# Substitutions in a minibinder against a DUF3786 protein

The target was a DUF3786 domain-containing protein from an unclassified Dehalobacter.

Target sequence: MHYEFIRAKLKDCDPVEISRKSGATYDRQKQEFHVLLMGTTYFVSYPSGEICDSDGAKITNFPVITLLLRYLVNAKGTAPTQRDITYREVSGGQVYYPNFYGRCIMRLARMFGKDFPALERAMQKLNAVKTTHGDLSYRFQFINNIYVTFILWNGDEEFATGANILFDANTLDYFNAEDHAVVCDIALSFLKELAK

Starting binder sequence: MTKEKRKNLLRIAERYMLDPADREFRRKLMKRIERYEGEFTPPEREFFKGVKAYLRKMDKNPFDDKLAYKMIDELTEPLRAAGRKLDQ

Structure prediction before any mutation:
Amino acid sequence: MHYEFIRAKLKDCDPVEISRKSGATYDRQKQEFHVLLMGTTYFVSYPSGEICDSDGAKITNFPVITLLLRYLVNAKGTAPTQRDITYREVSGGQVYYPNFYGRCIMRLARMFGKDFPALERAMQKLNAVKTTHGDLSYRFQFINNIYVTFILWNGDEEFATGANILFDANTLDYFNAEDHAVVCDIALSFLKELAK
Amino acid sequence: MTKEKRKNLLRIAERYMLDPADREFRRKLMKRIERYEGEFTPPEREFFKGVKAYLRKMDKNPFDDKLAYKMIDELTEPLRAAGRKLDQ
């Protein structure tokens, strides 16, 4: 499995350095990282890389497991910049943009484009910050040092309902182009549950 | 032009600048700008002159990723700033 490779890399890392670079708290007594993802704390054991939720249950969500581990291993520590980039500005993002558009941007528009109150309810539970983009937009903390902005536009007589997604520029120091798409997939799945 | 019409144009221009590859979207935006040009104040005229210049460059170079990236980089923040300033 892909995450077994990343677990192997985790044990070669210094947990104090991981904590400093990722912003995740490292509990020396329990030998675990406390990582905040979409408002939920996950507990990542060191050096095993086993991940539990707050009830102590092992999580089985393969994309979330992989993202949490990759975040801890690859974090460089760059602080949020408050300057946004598009997916096309990520290395390889221009080539993969058609996939990102269908996978993430269109999904955002379909999920919330005709139900702005649903997105607002979900974002309020995350204490996300409303921004001035489009007709509705929020900047939210995805994982520790990582912020993402989701944007919606109402349609009108000439234009369909639309969406877009921006990333804090520091994400280039944490995530590759595929990771940026996975971030959005996971974020949308969590927001769907939070909007209920 | 009225604050409401200006806000509508700016939001649509912003949307295009974040995803400039759609030729039909580009054409529709150009026509909407032209529809309202008679109502522009001098600052609005200068701003939308810049937007129209980029729309014409994209028409000559459809799917030119370098041009699209340049537009995003050069116009996105000025457009956002103009929208905030005009809403004051």
């Amino acid at each position: 499995m892909h995450y077994e490779f990343i677990r192997a890399k985790l044990k070669d890392c210094d947990p104090v350095e991981i904590s400093r670079k990722s912003g995740a708290t490292y509990d020396r007594q329990k030998q675990e990282f406390h990582v905040l993802l979409m408002g939920t704390t996950y507990f990542v054991s060191y050096p095993s890389g086993e991940i539990c939720d707050s009830d102590g249950a092992k999580i089985t969500n393969f994309p979330v497991i992989t993202l949490l581990l990759r975040y801890l291993v690859n974090a460089k520590g760059t602080a949020p910049t408050q300057r946004d980039i598009t997916y096309r500005e990520v290395s390889g993002g221009q080539v993969y943009y058609p996939n990102f558009y269908g996978r993430c941007i269109m999904r955002l528009a379909r999920m919330f484009g005709k139900d702005f109150p649903a997105l607002e309810r979900a974002m309020q539970k995350l204490n996300a910050v409303k921004t001035t983009h489009g007709d509705l937009s929020y900047r939210f903390q995805f994982i520790n040092n990582i912020y993402v902005t989701f944007i919606l536009w109402n349609g009108d007589e000439e234009f369909a309902t639309g969406a877009n997604i921006l990333f804090d520029a520091n994400t280039l120091d944490y995530f590759n182009a595929e990771d940026h798409a996975v971030v959005c997939d996971i974020a949308l799945s969590f927001l769907k549950e939070l909007a209920k | 032009m009225t604050k409401e019409k200006r806000k509508n144009l700016l939001r649509i221009a912003e949307r295009y600048m974040l995803d400039p590859a759609d030729r039909e979207f580009r054409r529709k935006l150009m026509k909407r700008i032209e529809r309202y040009e008679g109502e522009f104040t001098p600052p609005e005229r200068e701003f939308f002159k810049g937007v129209k210049a980029y729309l014409r460059k994209m028409d000559k170079n459809p799917f030119d990723d370098k041009l699209a990236y340049k537009m995003i980089d050069e116009l996105t923040e000025p457009l956002r700033a103009a929208g905030r300033k005009l809403d004051q």

All structures and binding effects here are model predictions, and experiments might show something different.

## R32Y and D65Y

In the R32Y/D65Y mutant, predicted recognition of the target was poorer than in the parent (the best design so far, here the starting binder). In binder helix 2, R32 had formed salt bridges with target D156 and E158, and in helix 4, D65 had paired with target R88. The uncharged tyrosines offered only packing, and the binder shifted. Lost charge pairing was a plausible cause, though neither substitution was tested alone.

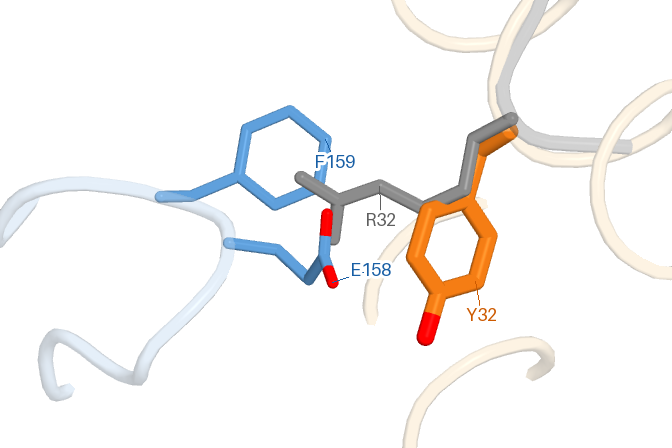
R32Y, with the old binder laid onto the new pose, showing the old side chain in gray, the new one in orange, and target E158 and F159 in blue. Dashes in these pictures mark polar contacts in a single prediction; only those that persist from model to model count as bonds in the text.

## L18T and R32Y

The computed affinity of the L18T/R32Y mutant, set against the parent, came out far behind. In binder helix 1, L18 had rested against target W153 and hydrogen-bonded through its backbone to N164. The mutant could not be placed reliably. Small, polar threonine probably covered the tryptophan poorly, while tyrosine again removed the charge at position 32.

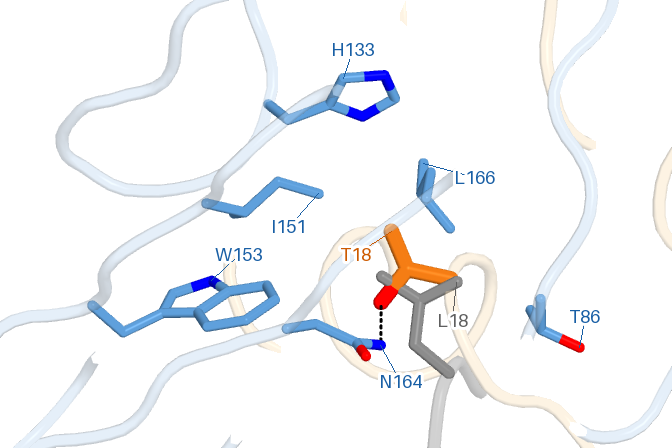
L18T near target I151, W153, N164 and L166.

## L18P and D19L

With L18P and D19L, modelled binding came out much weaker than for the parent, with no dependable pose. Binder D19, in the loop after helix 1, had hydrogen-bonded to target Y97 and lain against Y97 and Y101. A leucine side chain cannot make that bond, and proline may have distorted the backbone where L18 had met target N164.

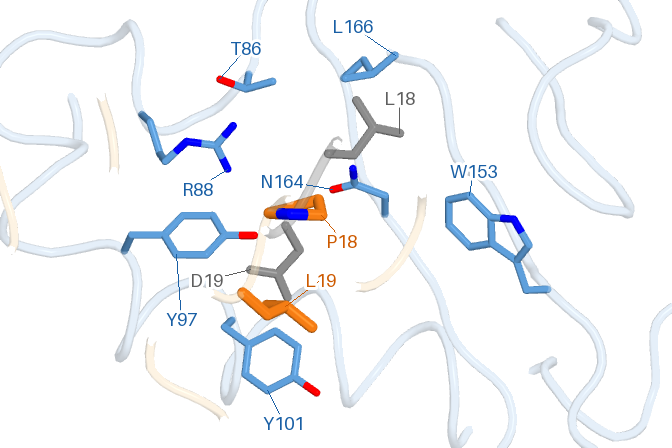
L18P and D19L near target Y97, Y101, W153 and N164.

## D19I

In the D19I mutant, recognition of the target was predicted to be poorer than in the parent. Its placement was uncertain, but this single substitution suggested that a hydrophobic side chain beside the target's tyrosines could not replace aspartate's hydrogen bond to Y97.

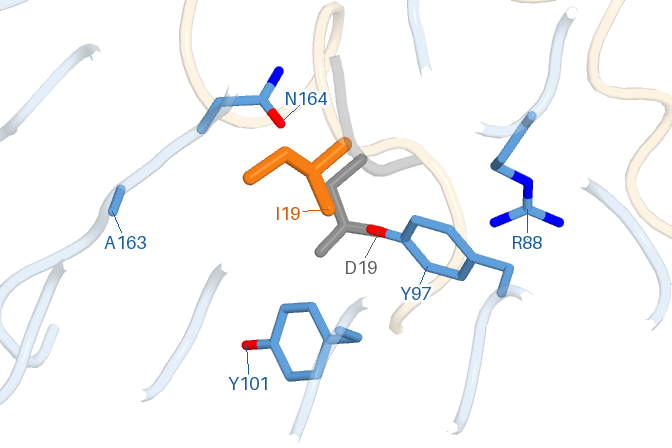
D19I near target R88, Y97 and Y101.

## E14I and R15L

Set against the parent, the E14I/R15L mutant fell far behind in predicted affinity. In binder helix 1, E14 had hydrogen-bonded to target H133 and the G134 backbone, R15 had bonded to the target A160 backbone, and both had leaned on W153. No reliable complex emerged, perhaps because the hydrocarbon replacements left those polar groups without partners.

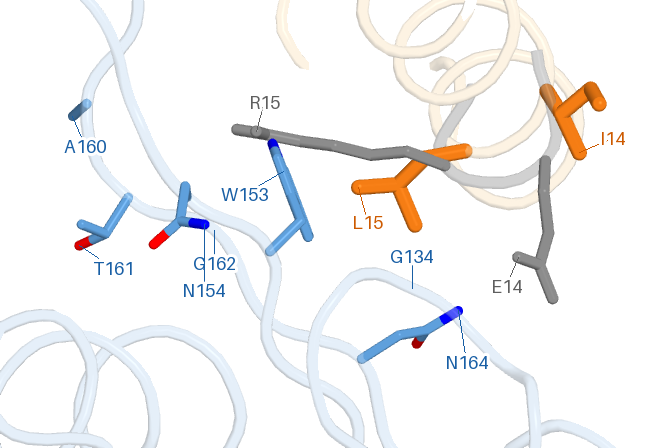
E14I and R15L near target G134, W153 and A160.

## R15F and R80F

With R15F and R80F, computed binding was weaker than for the parent, and the pose was unresolved. R80, in binder helix 4, had only grazed target H133. Losing the bond from R15 to target A160 therefore seemed the likelier cause, although the two effects were not separated.

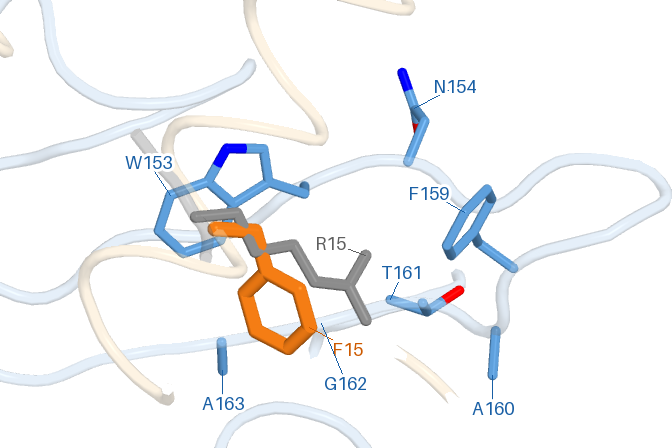
R15F near target W153, F159 and A160.

## R15V

In the R15V mutant, predicted recognition was far poorer than in the parent, and the binder found no convincing position. Changing residue 15 was thus damaging by itself. Valine has no side-chain donor for the target A160 backbone, and its short, branched shape probably suited both the helix and target W153 poorly.

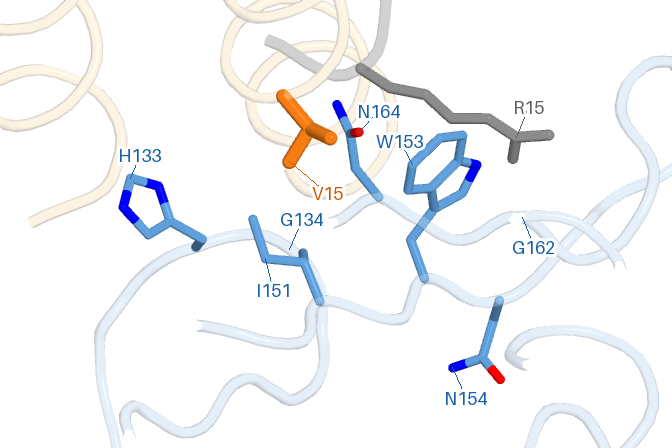
R15V near target W153, N154 and G162.

## R11W

The expected affinity of the R11W mutant came out behind that of the parent. R11, in binder helix 1, had packed against target D135 and formed a salt bridge with it, while its backbone bonded to W153. The new contacts could not be established, but a neutral ring presumably failed to make up for the missing charge.

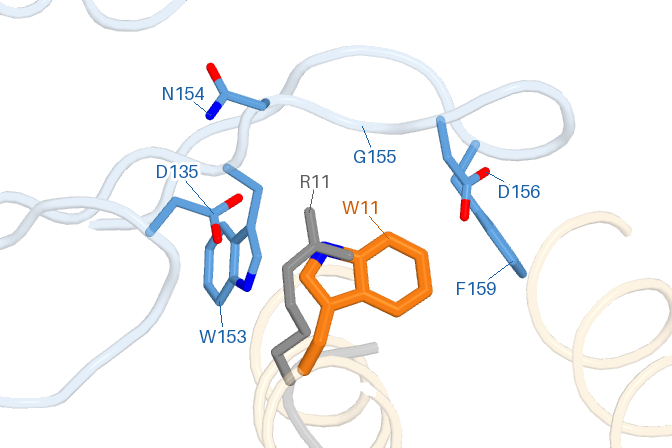
R11W near target D135, W153 and D156.

## Y69R

With Y69R, predicted binding came out much stronger than for the parent. In binder helix 4, tyrosine had simply lain against target R88 and E89. Arginine kept the packing on E89, formed a salt bridge with it and hydrogen-bonded to the target D84 backbone. These gains apparently outweighed the nearby positive charge of target R83. This mutant became the parent.

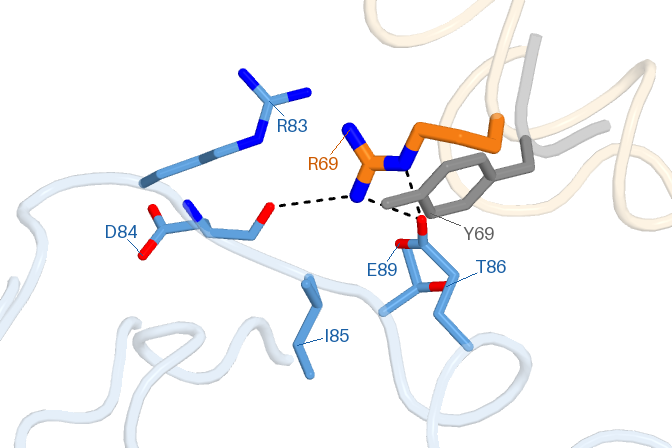
Y69R near target R83, D84 and E89, with the old binder laid onto the new pose.

## R69Q

In the R69Q mutant, modelled recognition was poorer than in the new parent. Glutamine still touched target E89 and hydrogen-bonded to it, but the salt bridge and the bond to the D84 backbone disappeared. Together with the tyrosine result, this suggested that the site rewarded arginine's charge and reach beyond polarity alone.

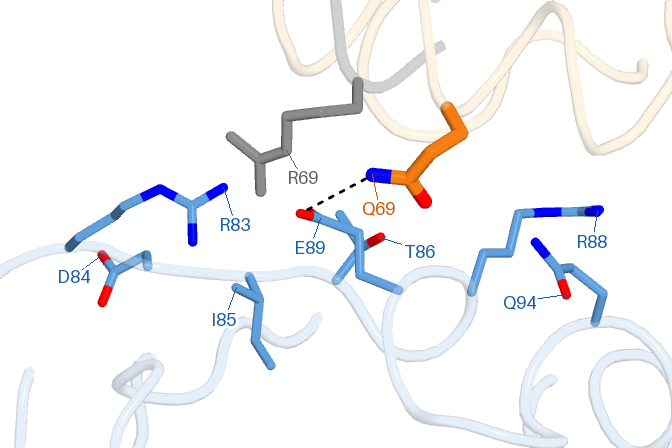
R69Q near target R83, D84 and E89.

## L29W

The predicted affinity of the L29W mutant, set against the parent, came out far behind. At this position in binder helix 2, leucine and tryptophan both merely brushed target F159, so the contacts did not explain the loss.

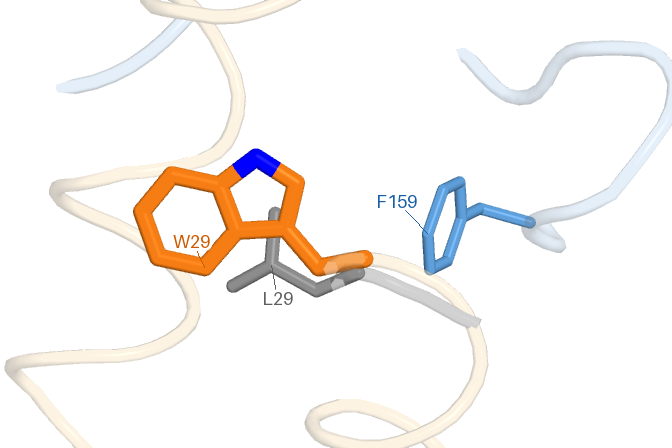
L29W beside target F159.

## E14L and R15S

With E14L and R15S, computed binding was much weaker than for the parent, and no trustworthy pose was found. Leucine lacks the carboxylate that had bonded to target H133 and G134. Serine, although polar, was probably too short to span target W153 and reach A160.

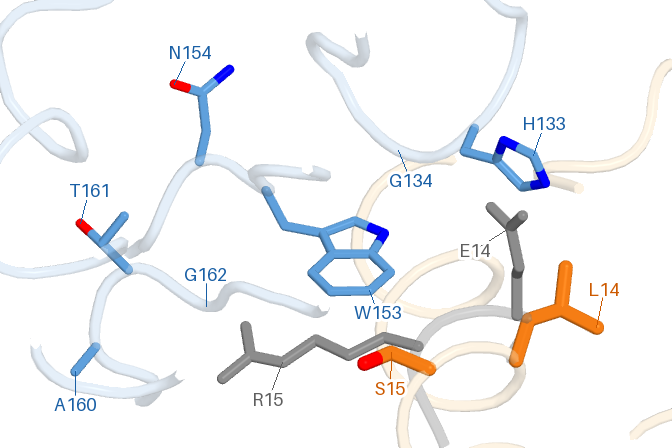
E14L and R15S near target H133, G134, W153 and A160.

## E14Q and R32K

In the E14Q/R32K mutant, predicted recognition was far poorer than in the parent. Binder Q14 lost the hydrogen bonds to target H133 and G134 and scarcely reached W153. Binder K32 kept the salt bridges with target D156 and E158 but no longer lay against F159. Elsewhere, binder D19 lost its packing on target Y97, and binder R80 a hydrogen bond to H133. Even conservative substitutions could thus disturb the fit, although the share due to each was unknown.

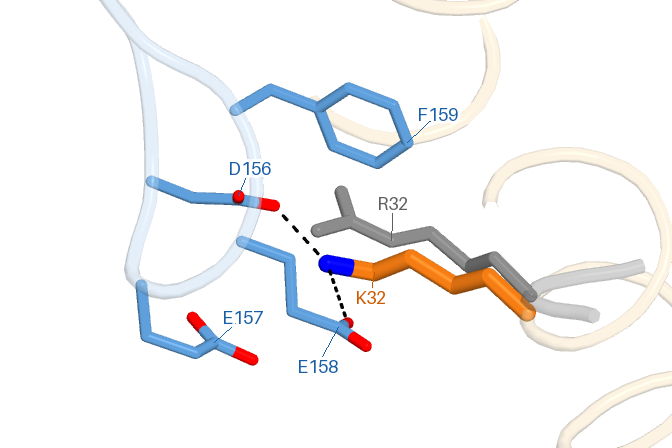
R32K near target D156, E158 and F159.

## K5E and L29Y

The modelled affinity of the K5E/L29Y mutant came out far ahead of the parent's. Position 5, in binder helix 1, had no persistent target contact before or after, and Y29, like leucine, only skimmed target F159. Binder R69 even lost its packing on target E89, and binder R80 its bond to H133. The contacts therefore did not account for the gain, and neither substitution could be credited alone. Both were carried forward.

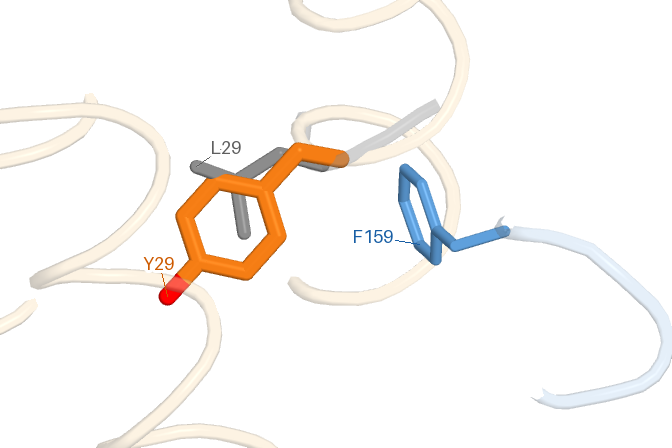
L29Y beside target F159.

## Y16F and D65L

With Y16F and D65L, predicted binding came out stronger than for the parent. Position 16, in binder helix 1, made no lasting target contact with either ring. L65 gave up aspartate's salt bridge with target R88 but packed against both R88 and Q94, and the backbone of binder F63 gained a hydrogen bond to Q94. Leucine may have suited the hydrocarbon stems of these polar side chains, though Y16F could also have contributed. Both substitutions passed into the parent.

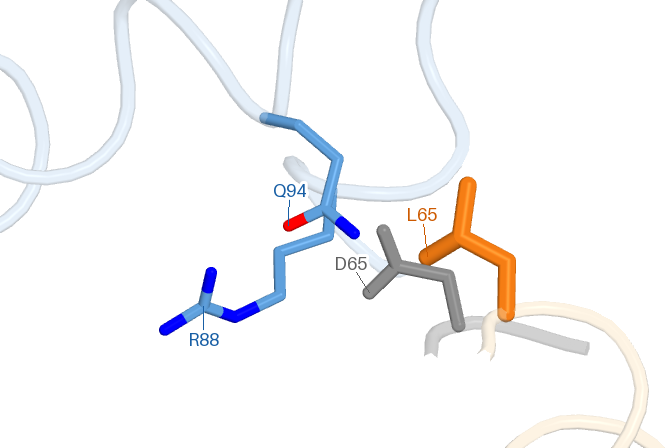
D65L near target R88 and Q94.

## Y29K and R32G

In the Y29K/R32G mutant, computed recognition was far poorer than in the parent, and the binding geometry was uncertain. Glycine removed the side chain that had paired with target D156 and E158 and rested on F159, and it may have loosened helix 2. A new positive charge at position 29 evidently did not compensate and may have carried its own cost.

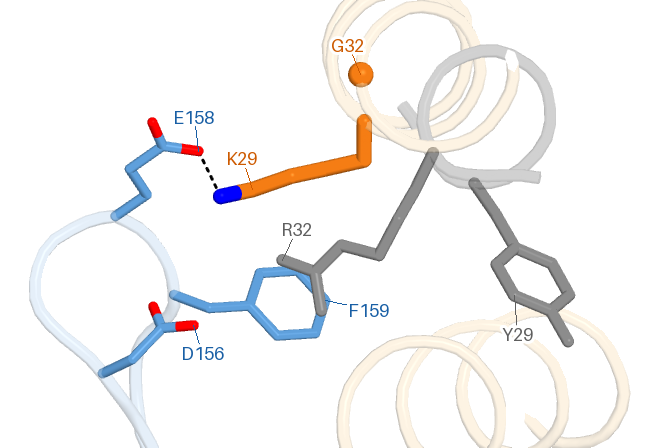
Y29K and R32G near target D156, E158 and F159.

## E14T and F63D

Set against the parent, the E14T/F63D mutant came out behind in predicted affinity. Binder T14 hydrogen-bonded to target W153 but lost glutamate's contacts with H133 and G134, and binder L18 no longer packed against W153. In the binder loop, D63 kept the backbone bond to target Q94. The contacts pointed to position 14, without excluding a cost from F63D.

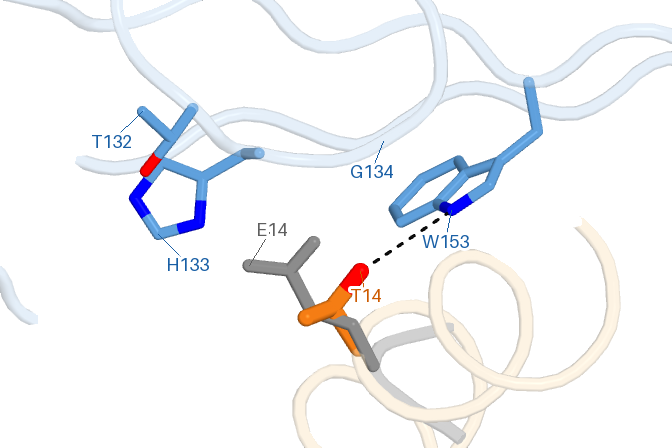
E14T near target H133, G134 and W153.

## The resulting design

The best design carried K5E, Y16F, L29Y, D65L and Y69R, and was predicted to bind far better than the starting binder, with a confidently modelled interface.

Final binder sequence: MTKEERKNLLRIAERFMLDPADREFRRKYMKRIERYEGEFTPPEREFFKGVKAYLRKMDKNPFDLKLARKMIDELTEPLRAAGRKLDQ

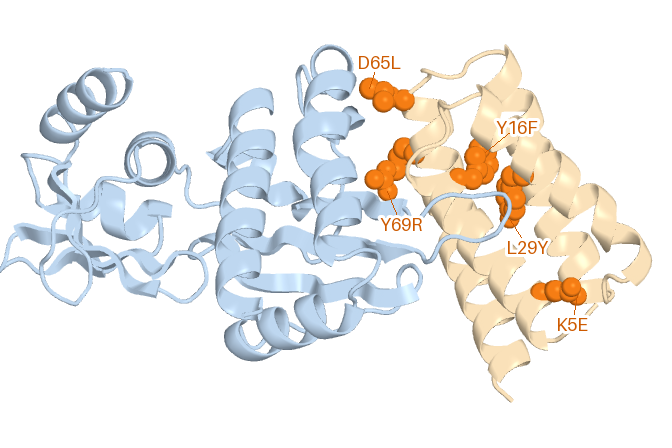
The final complex, with the target in pale blue, the binder in pale orange and the side chains that differ from the start as orange spheres.

The predictions favored a binder whose first helix surrounded target W153 with both packing and polar contacts. This meant arginine at 11 for target D135, glutamate at 14 for H133 and G134, arginine at 15 for the A160 backbone, and leucine at 18 against W153 and L166, followed by aspartate at 19 for Y97. In helix 2, they favored arginine at 32, which met both the acidic target residues D156 and E158 and the ring of F159. Binder I12, F25, K28 and R35 also contacted that loop but were never varied.

In helix 4, arginine at 69, paired with target E89, gave the only predicted gain traceable to one substitution. Leucine at 65, against target R88 and Q94, was favored together with binder F16, as was binder E5 together with Y29. The predictions argued against hydrophobic replacements at binder positions 11, 15 and 19 and against tryptophan at 29, and they disfavored every double mutant that altered E14, L18 or R32.